Side-chain changes in an antibody Fv designed against excinuclease ABC subunit C

A lysine on a helix stood out in the target site, where loops from both chains of a designed antibody Fv converged on it. The target was excinuclease ABC subunit C from the Terrabacteria group, possibly a single domain of it. All structures and binding outcomes described here were computed, and none was measured.

Target sequence: MYYVYMLTNQHNTVLYIGVTNNIMRRLQEHRRGEGRAFTAQYKLTKVVYLETSESIMAAIEREKQLKHWSRTKKDALINAKNPQWKDLSLQW

Starting Fv: VH: EVQLVQSGAEVKKPGASVKVSCKASGYTNTYVYSHWVRQAPGQGLEWIGGIDPGYGETFYRRKFQGRVTMTADTSTSTVYMELSSLRSEDTAVYYCARTDFEKGYYLDYWGQGTLVTVSS VL: DVQVTQSPSSLSASVGDRVTITCRSSQSIEYGEGTYDLSWYLHKPGKAPQLLIYEVSNRASGVPDRFSGSGSGTDFTLTISSLQPEDFATYYCQQEYDDQYTFGQGTKVEIK

Folding the sequences together gives this model.
């Protein structure tokens, strides 16, 4: 099982898009500042969007598709499923 | 420590097939891709394709589609590249390399290379 | 189909020289807001290629700080600020765009 996810900061001002096979482990890495330099620098620890895939190729293709989108289009996707921009990990 | 160790040199005739192995250690295969890149004499590096060793999903450069098959054996942490219908132009050093898709789309570790010689 | 072209194809330099190599893509390889999957490798005969720079400007682990990368759009640069004896090698840029990996033709850096 693979995950395409979006992280943001407390103020929803910066988005990061990633892929992982273990969302719980990867989130803990980001929260410890051990995930990526970018997410550590901007303190991106709130999960606002999540998709699942059984295919790594499909997950990577989706990540790259989302990376091509404008911020407005990414916001629309998040707003459709998570209009309050809650940290989705709080129910895990 | 990440290591990629490849099988030994091969000499083949035109029309034959070759299968090169790449054994990985120092990481799990569930979040990395394995790639194959070759260098013919006097030429630059040429990407051939890759495989997700966990699920066996493959992606090949169009030029090699139909002649290359990549497989994985997760029990031995080994990936294989088989190239069929060999021609003299396939004489090259073949490298395996890896990408950690959580970190980015670049080849961070490489095997030592395998010389494949195709001659009549 | 994205191609990358390096310049120059070869150069001669002395130890201590500043060396600049450029890589140009045939089209934009930009992801989102200024991110690029553009990498640089060092390759010596009889050895495996070695990653130097990833995502335009990040040095790989263990790579000396004399190596730096920059660029945006279609134009990218590898700089060696003070060439050392071990830096005489062939250098390749590599792009990734929509799951296709393409190397430049290489730049051979030779002792003068």
């Amino acid at each position: 099982m693979y995950y395409v996810y979006m992280l943001t900061n407390q103020h929803n001002t910066v988005l990061y898009i990633g892929v992982t096979n273990n969302i719980m482990r990867r989130l803990q890495e980001h929260r410890r500042g051990e995930g990526r330099a970018f997410t550590a620098q901007y303190k991106l620890t709130k999960v606002v969007y999540l998709e699942t895939s059984e295919s790594i190729m499909a997950a990577i293709e989706r990540e790259k598709q989302l990376k091509h989108w404008s911020r407005t289009k990414k916001d629309a996707l998040i707003n459709a499923k998570n209009p309050q921009w809650k940290d989705l990990s709080l129910q895990w | 420590e990440v290591q990629l160790v490849q099988s030994g040199a091969e000499v083949k005739k035109p029309g034959a097939s070759v299968k090169v192995s790449c054994k990985a250690s120092g990481y799990t295969n569930t979040y990395v891709y394995s790639h194959w890149v070759r260098q013919a004499p006097g030429q630059g590096l040429e990407w051939i394709g890759g495989i997700d060793p966990g699920y066996g999903e493959t992606f090949y450069r169009r030029k090699f589609q139909g002649r290359v098959t990549m497989t994985a054996d997760t029990s031995t942490s080994t990936v294989y590249m088989e190239l069929s219908s060999l021609r003299s132009e396939d004489t090259a050093v073949y490298y395996c390399a890896r990408t950690d898709f959580e970190k980015g789309y670049y080849l961070d570790y490489w095997g030592q290379g395998t010389l494949v010689t195709v001659s009549s | 189909d994205v191609q990358v072209t390096q310049s120059p194809s070869s150069l001669s330099a002395s130890v201590g020289d500043r060396v600049t190599i450029t890589c140009r893509s045939s089209q934009s390889i930009e992801y989102g807001e200024g991110t690029y999957d553009l990498s640089w490798y060092l390759h010596k005969p009889g050895k495996a290629p070695q990653l130097l720079i990833y995502e335009v400007s990040n040095r790989a682990s263990g790579v000396p700080d004399r190596f730096s990368g920059s660029g945006s759009g279609t134009d990218f640069t590898l700089t060696i600020s003070s060439l050392q004896p071990e830096d005489f090698a062939t250098y390749y840029c590599q792009q990734e765009y929509d799951d296709q990996y393409t190397f430049g033709q290489g730049t051979k850096v030779e002792i003068k």

Heavy- and light-chain residues carry the prefixes H: and L:, target residues carry none, and numbering is sequential along each chain. Each variant was compared with the template, the best design up to that point.

The first change was L:D99L, in CDR-L3, where the aspartate formed a salt bridge with K64 but lay near the like charge of E61. Engineered into the starting Fv, it tightened predicted binding and was kept. The leucine packed against I60, while K64 gained a salt bridge to L:D37 and a hydrogen bond to L:Y31. Nonpolar contact had probably replaced repulsion without leaving the lysine unpaired.

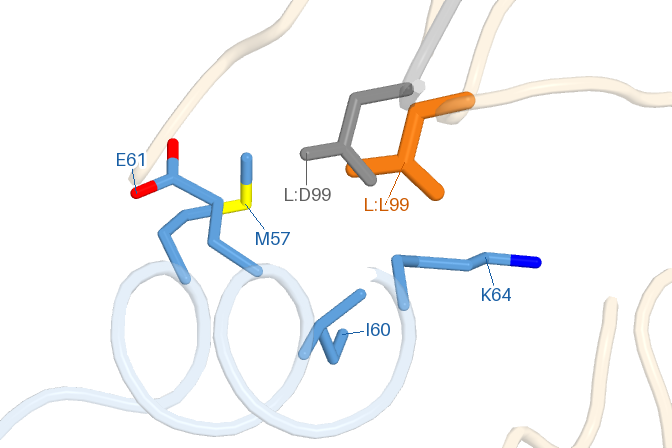
L:D99L beside M57, I60, E61 and K64, with the old side chain gray, the new one orange and target residues blue. Only one of the repeated predictions is pictured each time, with dashes for its possible hydrogen bonds; a bond that most other predictions lack is treated as absent in the text.

H:Y33L replaced a CDR-H1 tyrosine that rested on I56, M57 and I60. The change appeared favorable to modelled binding and entered the template. The leucine only grazed I56, and the hydrogen bond from L:Y31 to K64 disappeared, so the contacts did not explain the gain.

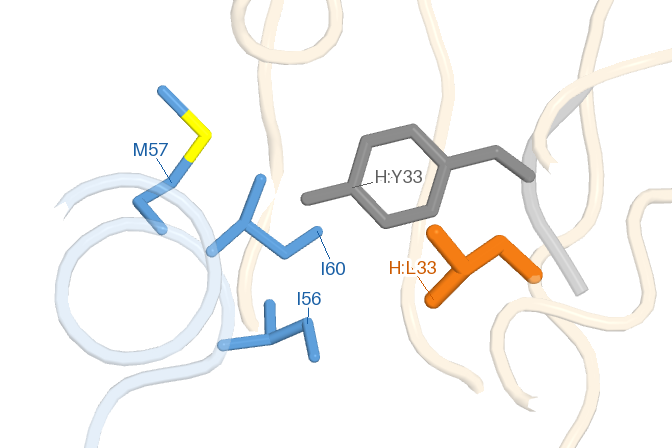
H:Y33L beside I56, M57 and I60.

H:F101M altered the CDR-H3 phenylalanine lying against Y2, V19, T20 and I56. Carrying it, the Fv was predicted to bind far worse than the template. Methionine touched T20 and N21, and its backbone hydrogen-bonded to R36, but it missed Y2, V19 and I56. A flexible chain apparently could not fill the space as the ring had.

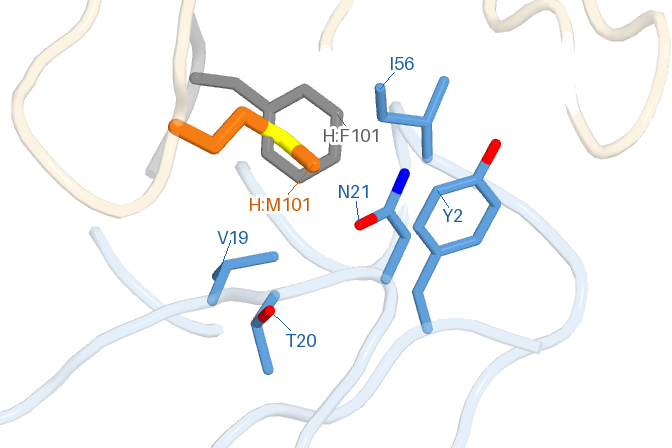
H:F101M beside Y2, V19, T20, N21 and I56.

H:F101R exchanged the same phenylalanine for arginine. This change greatly loosened predicted binding. The variant could not be placed reliably on the target, although a charge would plausibly be costly among such nonpolar neighbors.

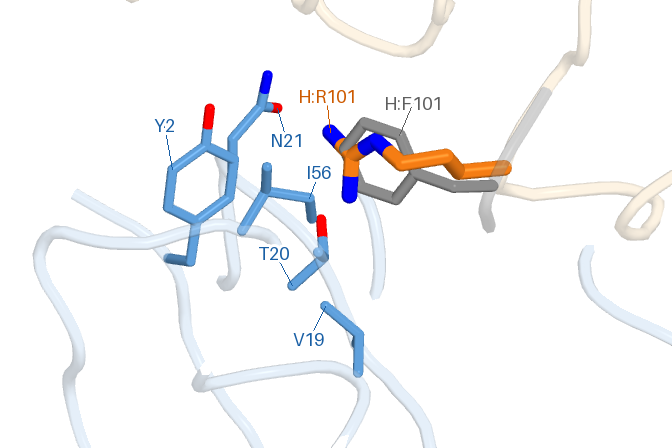
H:F101R, laid onto the template's pose, beside Y2, V19, T20, N21 and I56.

L:E96F removed a CDR-L3 glutamate that formed a salt bridge with K64. It seemed to favor computed binding, and the variant became the template. The ring packed against I60 and K64, while H:L33 settled against I56 and L:L99 against E61. With L:D37 already pairing the lysine's charge, covering the surrounding hydrocarbon was probably worth more than another acid.

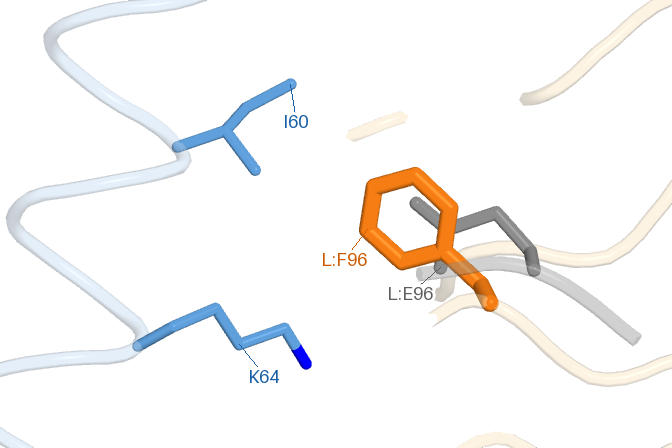
L:E96F beside I60 and K64.

H:E57Y changed a CDR-H2 glutamate that lay against S55, I56 and M57 and hydrogen-bonded to S55 and the I56 backbone. With tyrosine there, the Fv was expected to bind worse than the template. The tyrosine contacted E54 and S55 and bonded to the E54 backbone, apparently a poor exchange for the carboxylate's hydrogen bonds at the start of the helix.

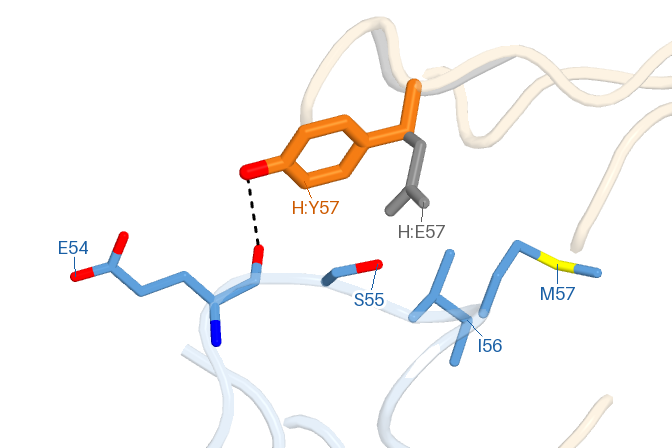
H:E57Y beside E54, S55, I56 and M57.

H:F101R was then made in the template containing L:F96, where H:F101 touched Y2, V19, T20, N21 and I56. It again weakened predicted binding severely. No dependable pose emerged, suggesting that the added light-chain packing could not make up for the missing ring.

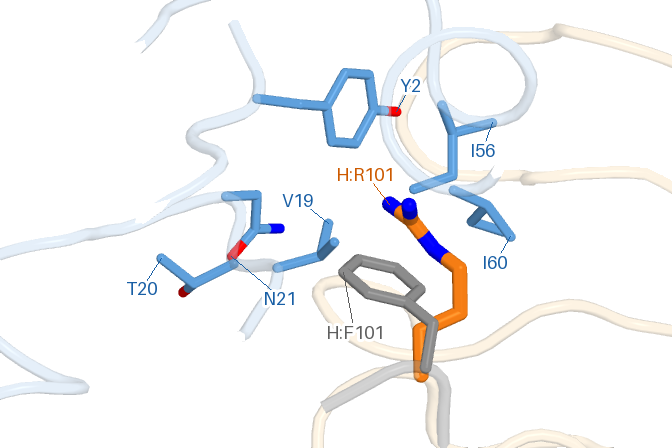
H:F101R, laid onto the template's pose, beside Y2, V19, T20, N21, I56 and I60.

L:L99D restored aspartate in place of a leucine that now contacted M57, I60 and E61. The reversal appeared unfavorable to modelled binding. Aspartate still touched M57, but it lost I60 and brought negative charge back beside E61, both likely costs.

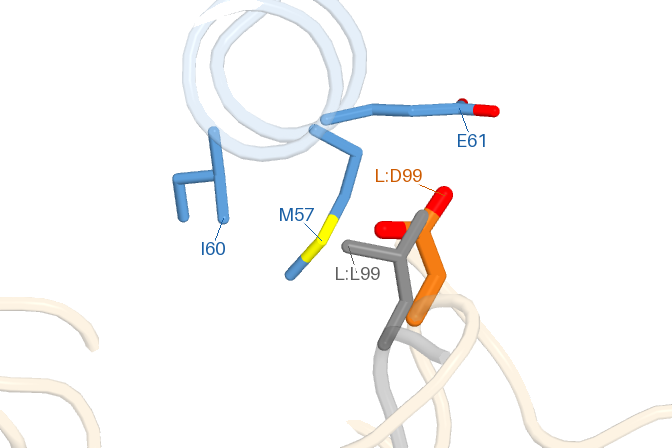
L:L99D beside M57, I60 and E61.

H:E57M put a nonpolar chain of similar length in place of the glutamate bonded to S55 and the I56 backbone. This variant was predicted to bind less well than the template. Methionine retained only packing against S55, which suggested that the position depended on the carboxylate more than on length.

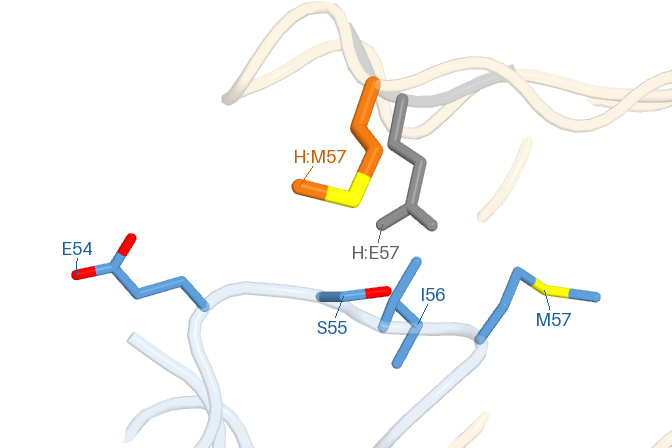
H:E57M beside E54, S55, I56 and M57.

H:E102D shortened a CDR-H3 glutamate that formed salt bridges with R25 and R26, hydrogen-bonded to T20 and lay near E29. Built into the template, it sharply loosened computed binding. Aspartate kept most of these contacts but lost the salt bridge to R26. Elsewhere, H:E57 left M57, H:D52 packed against Y2 and L:E33 paired with K74. The likeliest cause was that the shorter acid could not reach both arginines.

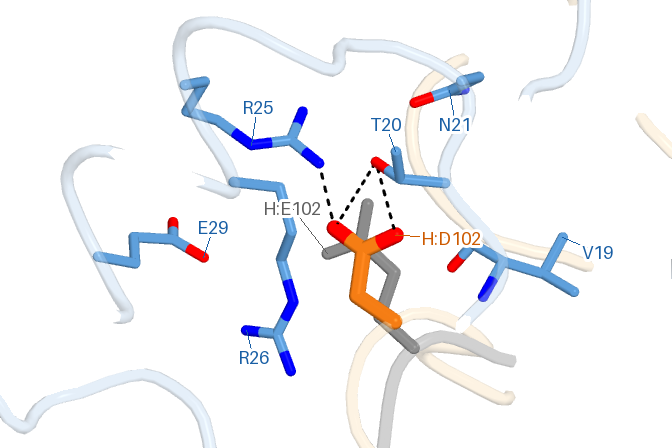
H:E102D beside V19, T20, N21, R25, R26 and E29.

H:E57K reversed the charge of the glutamate facing S55, I56 and M57. It seemed detrimental to predicted binding. Lysine merely brushed E54 and, like tyrosine and methionine, gave up the hydrogen bonds to S55 and I56, probably their shared defect.

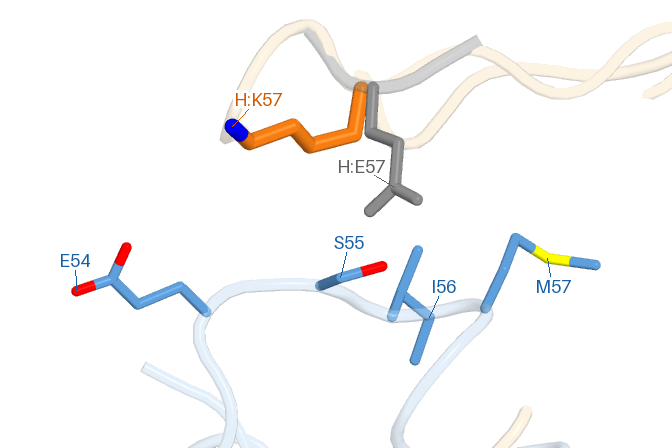
H:E57K beside E54, S55, I56 and M57.

H:Y31M replaced a CDR-H1 tyrosine that by then leaned on R25. Carrying methionine, the Fv was expected to bind much like the template, which was retained. The new side chain made only glancing contact with N21 and R25, so the ring's packing had apparently contributed little.

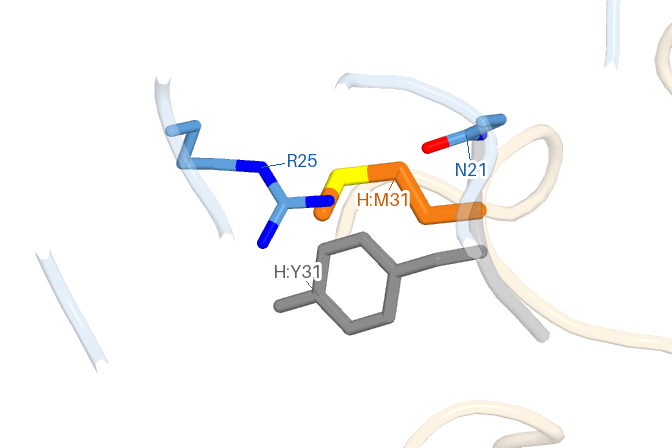
H:Y31M beside N21 and R25.

H:D52Y enlarged a CDR-H2 aspartate that hydrogen-bonded to Y2 and touched I56. Introduced into the template, it weakened modelled binding. The tyrosine packed against Y2 and I56 and bonded to N21, but Y2 lost both the original hydrogen bond and its contact with H:F101. The added bulk may have intruded on that phenylalanine.

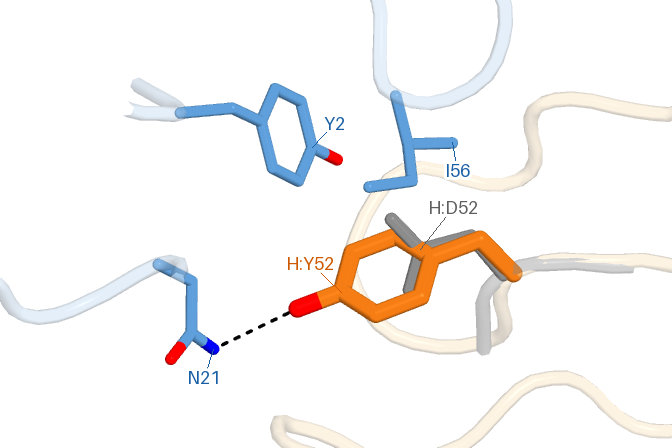
H:D52Y beside Y2, N21 and I56.

H:Y31P substituted proline for the tyrosine resting on R25. The change appeared beneficial to predicted binding and was carried forward. Proline scarcely reached N21 and R25, while H:Y55 gained a hydrogen bond to the M1 backbone. Because methionine had made equally sparse contact without benefit, proline may have acted by restraining the loop.

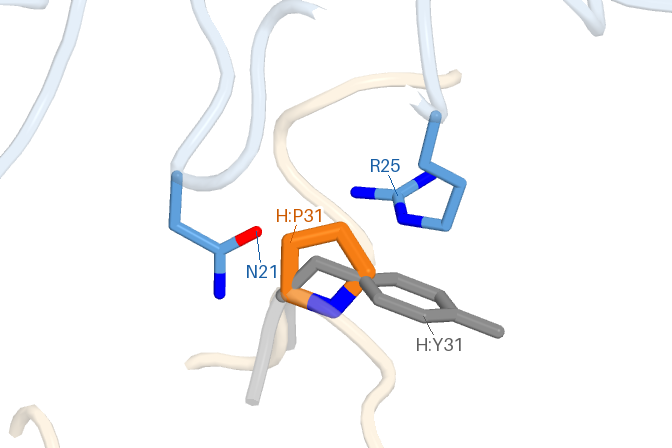
H:Y31P beside N21 and R25.

L:L99D was repeated in this template, where the leucine still covered M57, I60 and E61. With aspartate, the Fv was again predicted to bind worse, and leucine stayed. Contact with I60 was lost, and both L:D99 and L:D98 lay near E61. The lost packing and the repulsion probably outweighed a new salt bridge between L:E33 and K74.

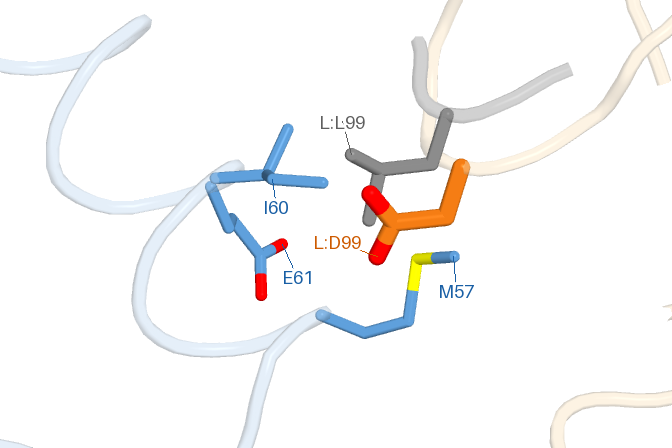
L:L99D beside M57, I60 and E61.

The best design overall combined H:Y31P, H:Y33L, L:E96F and L:D99L. It was predicted to bind far better than the starting Fv, and its interface was modelled with confidence.

Final Fv: VH: EVQLVQSGAEVKKPGASVKVSCKASGYTNTPVLSHWVRQAPGQGLEWIGGIDPGYGETFYRRKFQGRVTMTADTSTSTVYMELSSLRSEDTAVYYCARTDFEKGYYLDYWGQGTLVTVSS VL: DVQVTQSPSSLSASVGDRVTITCRSSQSIEYGEGTYDLSWYLHKPGKAPQLLIYEVSNRASGVPDRFSGSGSGTDFTLTISSLQPEDFATYYCQQFYDLQYTFGQGTKVEIK

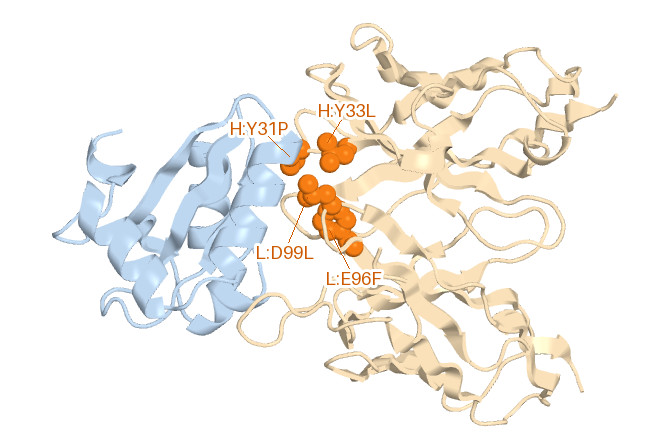
The final complex, with the target pale blue, the Fv pale orange and side chains that differ from the start as orange spheres.

Taken together, the predictions favored nonpolar side chains against the helical face bearing I56, M57 and I60: phenylalanine at L:96, leucine at L:99, and leucine over tyrosine at H:33, with L:D37 pairing the charge of K64. They depended most on CDR-H3, which needed phenylalanine at H:101 against Y2, V19 and I56, and glutamate at H:102 to span R25 and R26. They also preferred hydrogen-bonding acids at H:52 and H:57, and proline at the peripheral H:31. They disfavored an acid beside E61, a flexible or charged replacement at H:101, a shorter acid at H:102, a bulky ring at H:52 and loss of the carboxylate at H:57.